Side-chain swaps in a nanobody modelled against a bacterial LAGLIDADG homing endonuclease domain-containing protein

Target sequence: MQGNKTLVNAPEDKVFWVHDGPKLRNLVDLRDLLQGLKESMFKFHVSEAKNDFANWINDVLGEAELAKKLRKIKSKRYTFKALNNYLVDHFGV

Starting nanobody (VHH) sequence: EVQLVESGGGLVEAGGSLRLSCVASGLTFSTHSMAWFRQVPGQEREFVSHISSSGGYTYYADSVKGRFTISRDNAKNAMYLQMNELKPDDTAVYYCAAIRPDVVYPSQIKENAFWGQGTQVTVSS

Computed backbone of the complex, before any changes:
Amino acid sequence: MQGNKTLVNAPEDKVFWVHDGPKLRNLVDLRDLLQGLKESMFKFHVSEAKNDFANWINDVLGEAELAKKLRKIKSKRYTFKALNNYLVDHFGV
Amino acid sequence: EVQLVESGGGLVEAGGSLRLSCVASGLTFSTHSMAWFRQVPGQEREFVSHISSSGGYTYYADSVKGRFTISRDNAKNAMYLQMNELKPDDTAVYYCAAIRPDVVYPSQIKENAFWGQGTQVTVSS
Repeated sequence: MQGNKTLVNAPEDKVFWVHDGPKLRNLVDLRDLLQGLKESMFKFHVSEAKNDFANWINDVLGEAELAKKLRKIKSKRYTFKALNNYLVDHFGV
Repeated sequence: EVQLVESGGGLVEAGGSLRLSCVASGLTFSTHSMAWFRQVPGQEREFVSHISSSGGYTYYADSVKGRFTISRDNAKNAMYLQMNELKPDDTAVYYCAAIRPDVVYPSQIKENAFWGQGTQVTVSS
């Protein structure tokens, strides 16, 4: 294991409710979701006006640097890449 | 005007079953996820079950898992809660909630949902 950080799990009352989808407890769940998430469901959460994933990452999981990076990205593919790189680099997963 | 009307509550003996219904109007039902909460006087509303907007994803509180089944029929603007193996501890007022699409975690629900007026479920021993 090469990561420096331990993954934070969201408390039960702050697990992320994907619109018409599963519940997410942590960043690994989000990475797994993004591989199979329909574009329409991704765009429900990420648009020019908002990024629900970034808000949750900042407010609940406490990863402000990652949240800032993701707010600049509107593509599901590039969101996955940024998240995966962050997880490998900071958590070893 | 958004209206949620619960029905199906009543008095039932322990071990019995009830089916609750919630019919919605004044909103686009298919874009809202739905939930059941319950409340005993003097306590906060307790989460019971949640169903995604398409019906493809459900979630249950541990206290009801395996006994309760949530479902929805988007063509009828209706949500249901099948309650089996009822226990006295299930006695409460049951509320349906239509959750606005911008809600992304449960602690946001109370202030960001439309609520029904509730239906009483009483389980006698």

The site comprised target strand residues Phe16, Trp17 and Gly21 to Lys23, loop residues including Asp13 to Val15, His19 and Asp20, and helical residues Phe44, His45, Asp52, Trp56 and Val60. The nanobody's CDR2 lay along the Asp20 to Lys23 stretch, CDR3 reached the Asp13 loop and the helices, and both CDRs met Trp17. Numbering ran sequentially along each chain, without an antibody scheme.

All structures and effects were computed predictions, and nothing was measured in the laboratory. Each mutant was built from and compared with the baseline, the best design up to that point. Swapped residues always belonged to the nanobody, and the residues they touched to the target.

Mutant 1. The swaps were S54Y, V104S and S107G. In CDR2, Ser54 had hydrogen-bonded to target Asp20. In CDR3, Val104 had packed against Phe16 and Asp52, and Ser107 against Asp13, with their backbones bonded to Trp17 and Asp13 respectively. Predicted binding was weaker, and no reliable pose emerged. Losing a small hydrogen-bond donor, removing nonpolar surface or loosening the loop with glycine could each have contributed.

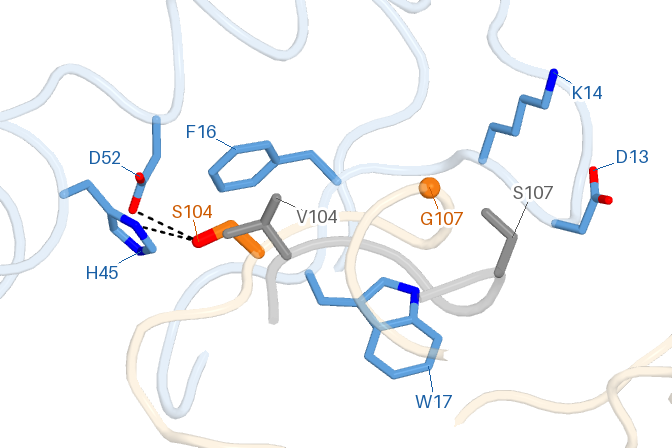
V104S and S107G near target Asp13, Phe16, Trp17 and Asp52, with old side chains in gray, new ones in orange and target residues in blue. The close-ups each come from a single predicted structure, whose polar contacts are dashed; the text follows the consensus of the predictions, so the two can differ.

Mutant 2. Y57N, Y105E and P106R were combined. Tyr57 had covered target Asp20, Gly21 and Pro22; Tyr105 had rested on Lys14, Trp56 and Val60; and Pro106 had touched Asp13 to Val15 and Trp17. Predicted binding was reduced. The complex could not be modelled with confidence, plausibly because packing rings had given way to polar or charged groups.

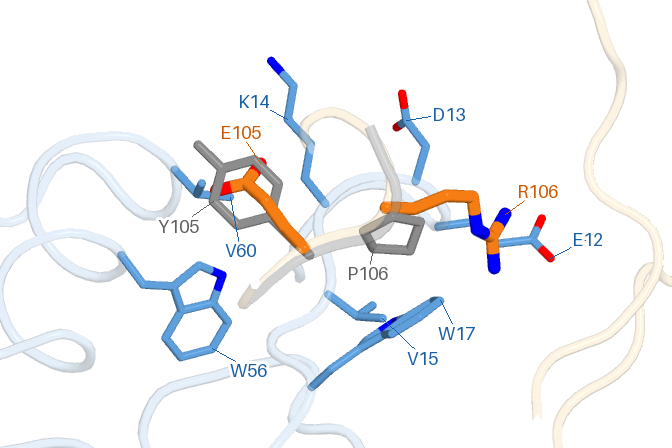
P106R and Y105E beside target Asp13, Lys14, Trp17, Trp56 and Val60.

Mutant 3. Y105P alone replaced the CDR3 ring lying against target Lys14, Trp56 and Val60. Predicted binding was weaker, with no dependable placement of the nanobody. Proline was probably too short to cover this largely hydrophobic patch, and it may also have distorted the loop.

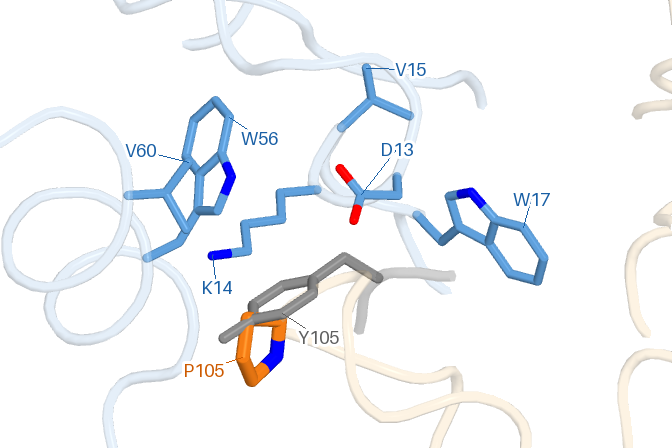
Y105P laid onto the baseline pose, with target Lys14, Trp56 and Val60.

Mutant 4. This mutant carried H50F, S53T and V104F. His50, in CDR2, had packed on target Trp17 and hydrogen-bonded to Lys23, Ser53 had grazed His19 and Asp20, and Val104 had contacted Phe16 and Asp52. Predicted binding was improved, and all three swaps entered the baseline. Phe104 kept the old contacts and the backbone bond to Trp17 while reaching Phe44 and His45. Phe50 stayed on Trp17 without the Lys23 bond, and Thr53 remained peripheral. Nanobody Tyr59 gained Trp17 packing and a bond to the Gly21 backbone, whereas Ile99, Pro101 and Pro106 lost their packing on target Trp17, Phe44 and Lys14 respectively. Fuller aromatic packing was a plausible cause, although this mutant could not apportion the credit.

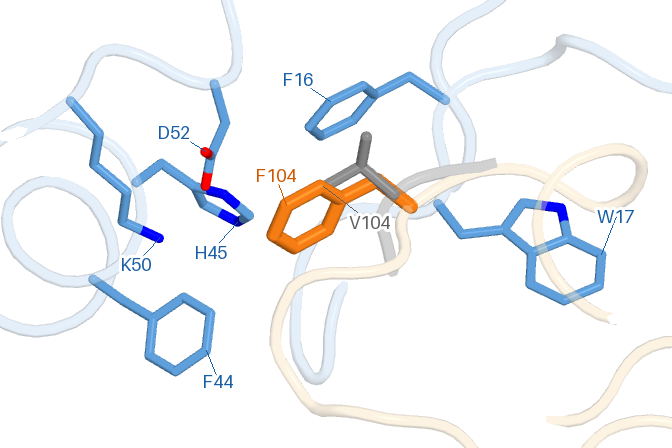
V104F among target Phe16, Trp17, Phe44, His45 and Asp52.

Mutant 5. Y59D changed a CDR2 tyrosine that had packed against target Trp17 and Lys23 and bonded to the Gly21 backbone. Predicted binding was much weaker. Asp59 formed a salt bridge with Lys23 but lost Trp17 and Gly21, while nanobody Ile99 regained contact with Trp17. The charge pair, presumably competing with water, seemed a poor substitute for the ring and its hydroxyl.

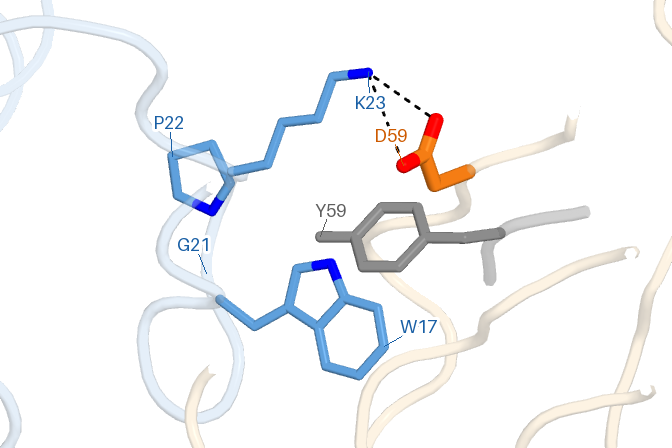
Y59D with target Trp17, Gly21, Pro22 and Lys23.

Mutant 6. T53V, P101R and I109F were made together. Thr53 had only brushed target His19 and Asp20, Pro101 had scarcely reached Phe44, and Ile109 of CDR3 had packed on Trp17. Predicted binding was stronger, making this mutant the baseline. Val53 now packed against His19 and Asp20, Phe109 lay on Trp17, and Arg101 remained marginal to Phe44. Closer nonpolar contact at position 53, an aromatic partner for Trp17, or both may have helped.

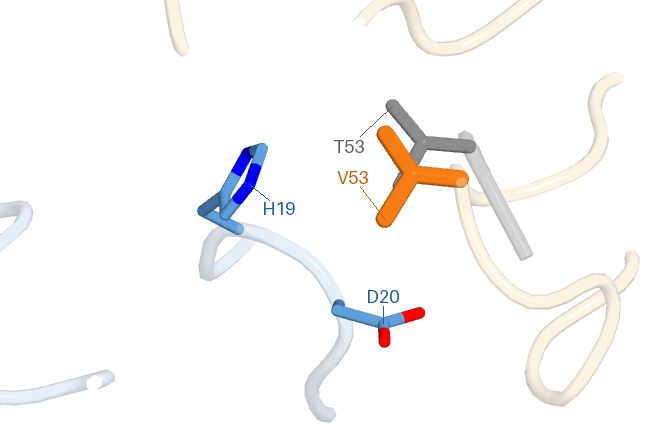
T53V next to target His19 and Asp20.

Mutant 7. The swaps were F50W, S107R and F109Q. Both phenylalanines had packed on target Trp17, and Ser107 had held the Asp13 backbone through its own backbone and its hydroxyl. Predicted binding was sharply reduced, and the pose was uncertain. Crowding by tryptophan or arginine, or a polar glutamine against the Trp17 ring, could have been responsible.

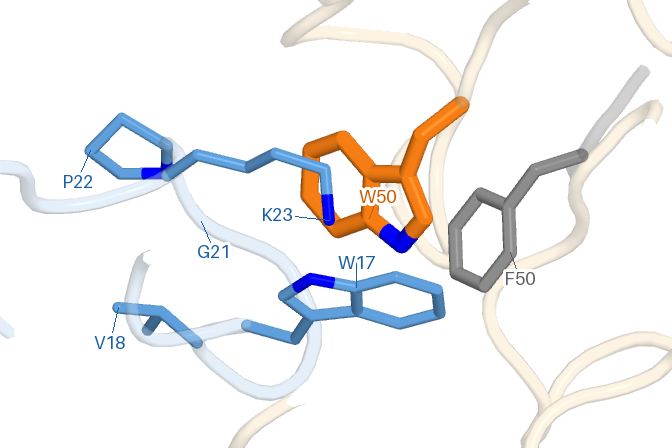
F50W near target Trp17, Gly21 and Lys23.

Mutant 8. F104S removed the ring that had contacted target Phe16, Phe44, His45 and Asp52. Predicted binding was far weaker. Ser104 retained Phe16 and the backbone bond to Trp17 but lost the helical residues, and nanobody Ser107 lost its side-chain bond to Asp13. Backbone pairing apparently could not make up for the vacated space between strand and helices.

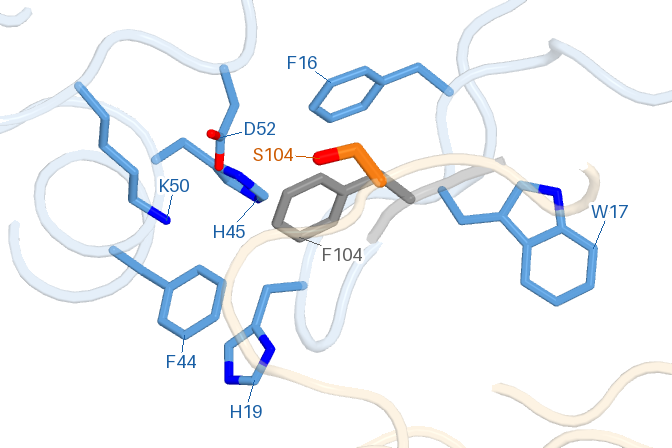
F104S with target Phe16, Trp17, Phe44, His45 and Asp52.

Mutant 9. F50D, Y57F and Y105M altered three aromatics. Phe50 had touched target Trp17, Tyr57 the Asp20 to Pro22 turn, and Tyr105 the patch of Lys14, Phe16, Trp56 and Val60. Predicted binding was greatly reduced, leaving no trustworthy pose. A carboxylate against Trp17 seemed chemically unfavorable, but its effect could not be separated from the loss of the Tyr57 hydroxyl or the Tyr105 ring.

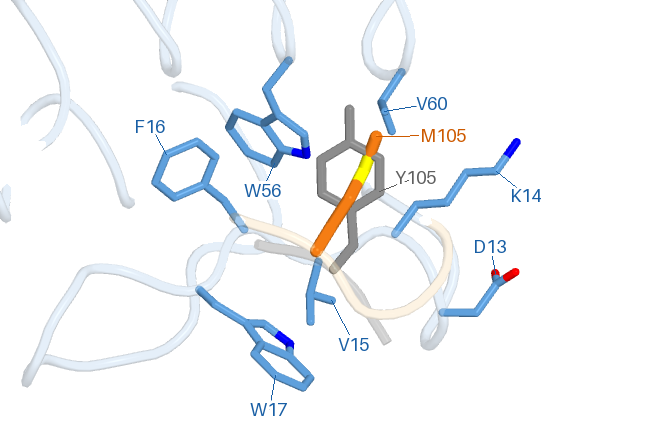
Y105M beside target Lys14, Phe16, Trp56 and Val60.

Mutant 10. S54T, Y57T and S107N were combined. The serines had hydrogen-bonded to target Asp20 and Asp13 respectively, and Tyr57 had covered Asp20 to Pro22. Predicted binding was much weaker, and the nanobody could not be placed reliably. Threonine probably covered less of the turn than tyrosine, and the larger polar groups may not have reproduced the serines' bonding geometry.

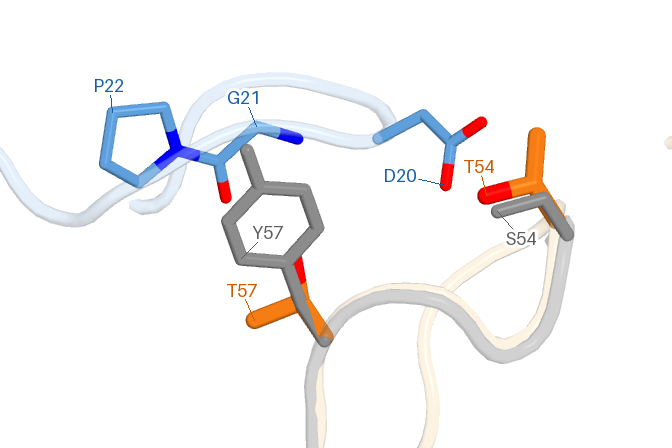
Y57T and S54T laid onto the baseline pose, with target Asp20, Gly21 and Pro22.

Mutant 11. This mutant carried F50Y, Y105F and S107K. Phe50 had rested on target Trp17, Tyr105 on Lys14, Phe16, Trp56 and Val60, and Ser107 had bonded to Asp13. Predicted binding was strongly reduced. Tyr50 kept Trp17, and Phe105 exchanged Val60 for Val15. Lys107 hardly reached Asp13 despite its opposite charge: the hydrogen bonds were gone, as was nanobody Pro106's packing on that residue. Release of this target loop was a likely contributor, though the aromatic swaps might also have mattered.

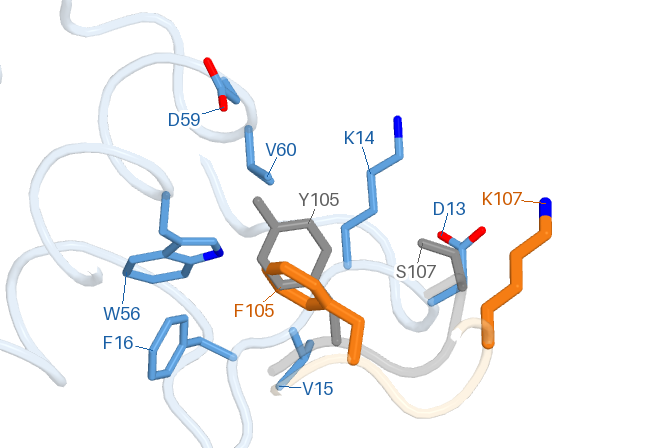
Y105F and S107K near target Asp13, Lys14, Val15, Trp56 and Val60.

Mutant 12. F109I restored the starting residue where Phe109 had packed on target Trp17. Predicted binding was weaker. Ile109 still touched Trp17, so the contact pattern alone did not explain the difference; a flat ring may simply have matched the indole better. The reversion suggested that I109F had contributed to the gain in mutant 6.

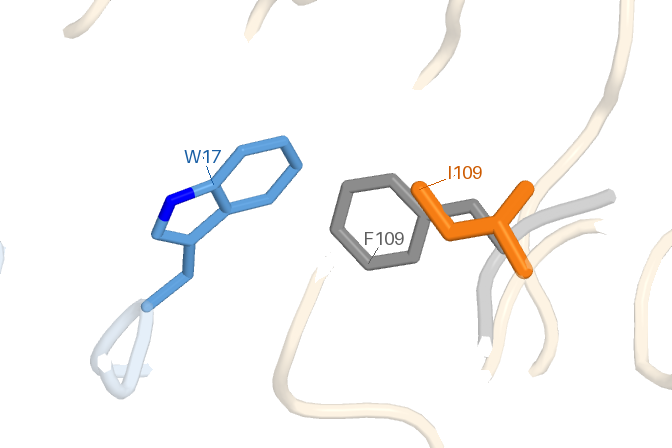
F109I against target Trp17.

Mutant 13. F50L, Y105H and S107W replaced, respectively, a ring on target Trp17, a ring on the Trp56 and Val60 patch, and the serine bonded to Asp13. Predicted binding was far weaker, with no credible pose. Leucine and histidine offered less packing surface, and tryptophan may have been too bulky beside Asp13.

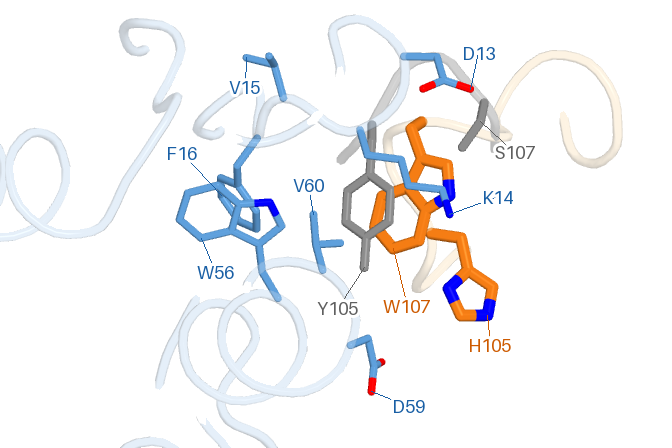
S107W and Y105H laid onto the baseline pose, with target Asp13, Lys14, Trp56 and Val60.

Mutant 14. The swaps were Y57R, Y105G and F109Y. Tyr57 had lain over target Asp20 to Pro22, Tyr105 over Lys14, Phe16, Trp56 and Val60, and Phe109 against Trp17. Predicted binding was greatly reduced, and the arrangement of the complex was unresolved. Deleting the side chain at 105 probably cost packing, but the other swaps could not be judged separately.

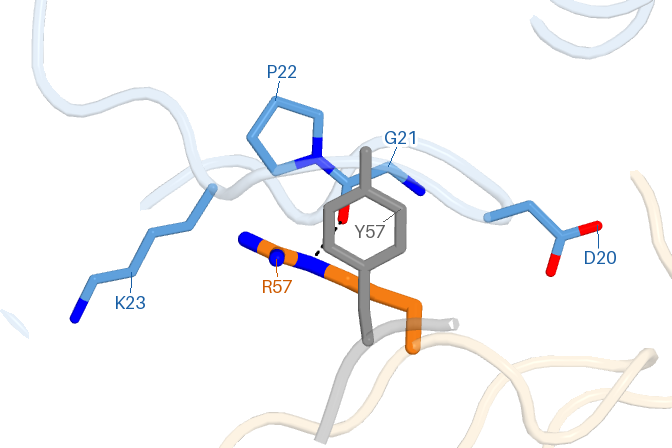
Y57R near target Asp20, Gly21, Pro22 and Lys23.

Mutant 15. F104V returned to the starting residue where phenylalanine had spanned target Phe16, Phe44, His45 and Asp52. Predicted binding was reduced, though less severely than with serine. Val104 kept Phe16, Asp52 and the backbone bond to Trp17 but fell short of Phe44 and His45. The order of phenylalanine, valine and serine suggested that filling this space mattered, and supported a role for V104F in mutant 4.

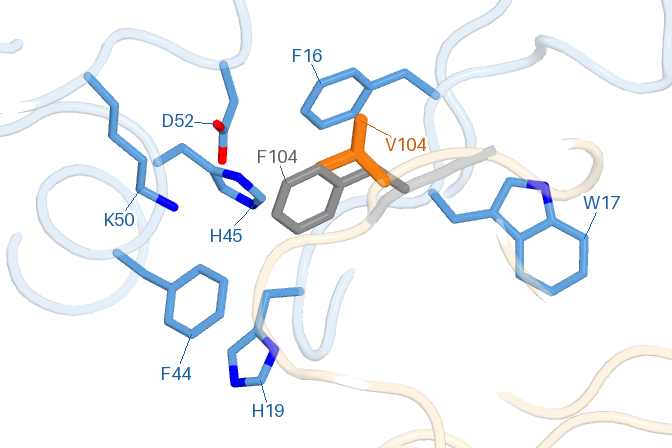
F104V among target Phe16, Trp17, Phe44, His45 and Asp52.

Mutant 16. F50L, V53L and Y57Q all fell in CDR2, where the old residues had packed on target Trp17, on His19 and Asp20, and on Asp20 to Pro22 respectively. Predicted binding was much weaker, and no pose was well supported. The loss of two rings, or the extra length of Leu53, may have spoiled the loop's fit.

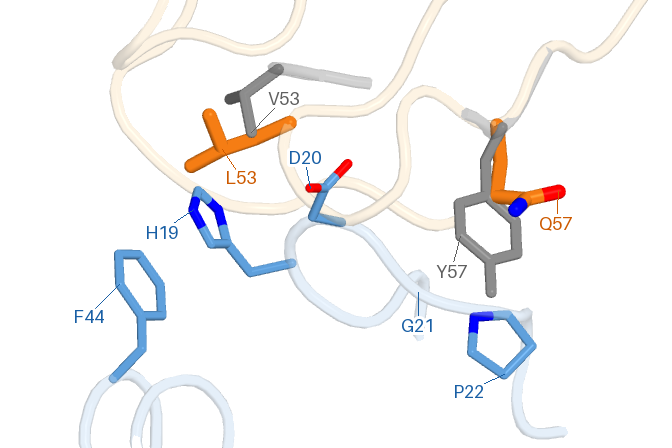
Y57Q and V53L laid onto the baseline pose, with target His19, Asp20, Gly21 and Pro22.

Mutant 17. V53E, S54V and F104L were made together. Val53 had packed on target His19 and Asp20, Ser54 had bonded to Asp20, and Phe104 had bridged Phe16 and the helices. Predicted binding was sharply reduced, without a reliable model of the complex. Asp20 would have faced a like charge and lost a hydroxyl partner, while leucine may have filled less space than phenylalanine.

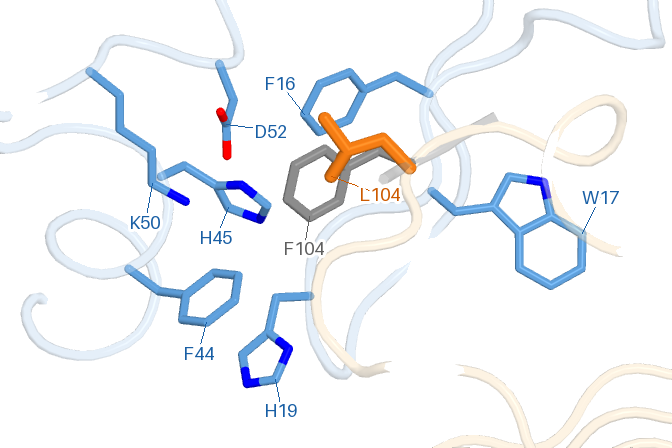
F104L with target Phe16, Phe44, His45 and Asp52.

Mutant 18. Y105W changed the ring that had rested on target Lys14, Phe16, Trp56 and Val60. Predicted binding was stronger, and the swap was retained. Trp105 touched the same residues, so no new partner explained the gain; the broader indole probably covered the patch more completely.

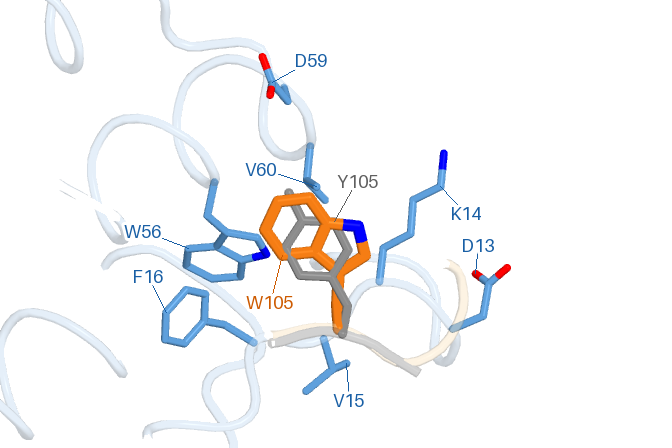
Y105W beside target Lys14, Phe16, Trp56 and Val60.

Mutant 18 was the best design overall, differing from the start by H50F, S53V, P101R, V104F, Y105W and I109F. Its predicted binding was far stronger than that of the starting nanobody, and its interface was modelled with confidence.

Final nanobody sequence: EVQLVESGGGLVEAGGSLRLSCVASGLTFSTHSMAWFRQVPGQEREFVSFISVSGGYTYYADSVKGRFTISRDNAKNAMYLQMNELKPDDTAVYYCAAIRRDVFWPSQFKENAFWGQGTQVTVSS

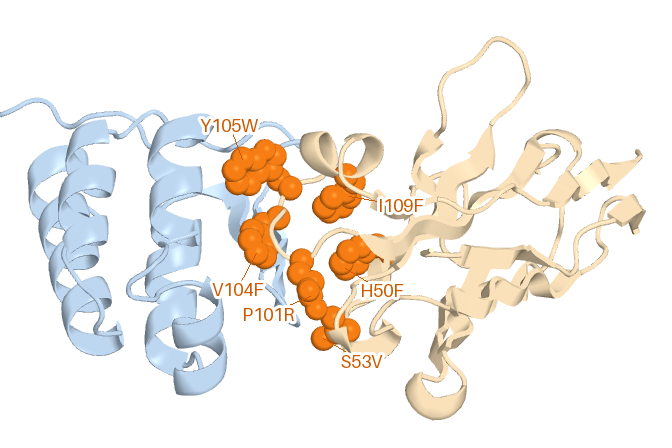
The whole final complex, with the target in pale blue, the nanobody in pale orange and side chains differing from the start as orange spheres.

For this target, the predictions favored large aromatic side chains held in place by backbone pairing. Single swaps supported nanobody Phe104 between target Phe16, Phe44 and His45, Trp105 on the Trp56 and Val60 patch, and Phe109 and Tyr59 against Trp17. Nanobody Phe50, Pro106 and framework Phe47 completed the enclosure of Trp17, while the backbones of positions 104 and 107 bonded to target Trp17 and Asp13.

Around the target's aspartates, the favored design kept small hydroxyl residues, Ser52 and Ser54 at Asp20 and Ser107 at Asp13, with Val53 against His19 and Tyr57 over Gly21 and Pro22. These choices, like Phe50, Pro106 and the peripheral Arg101, were never tested singly and remained less certain. The predictions argued against shrinking the rings at 104, 105 and 109 or trading Tyr59 for a salt bridge. More tentatively, they disfavored replacing Ser54 or Ser107, or putting charged groups on the hydrophobic surfaces.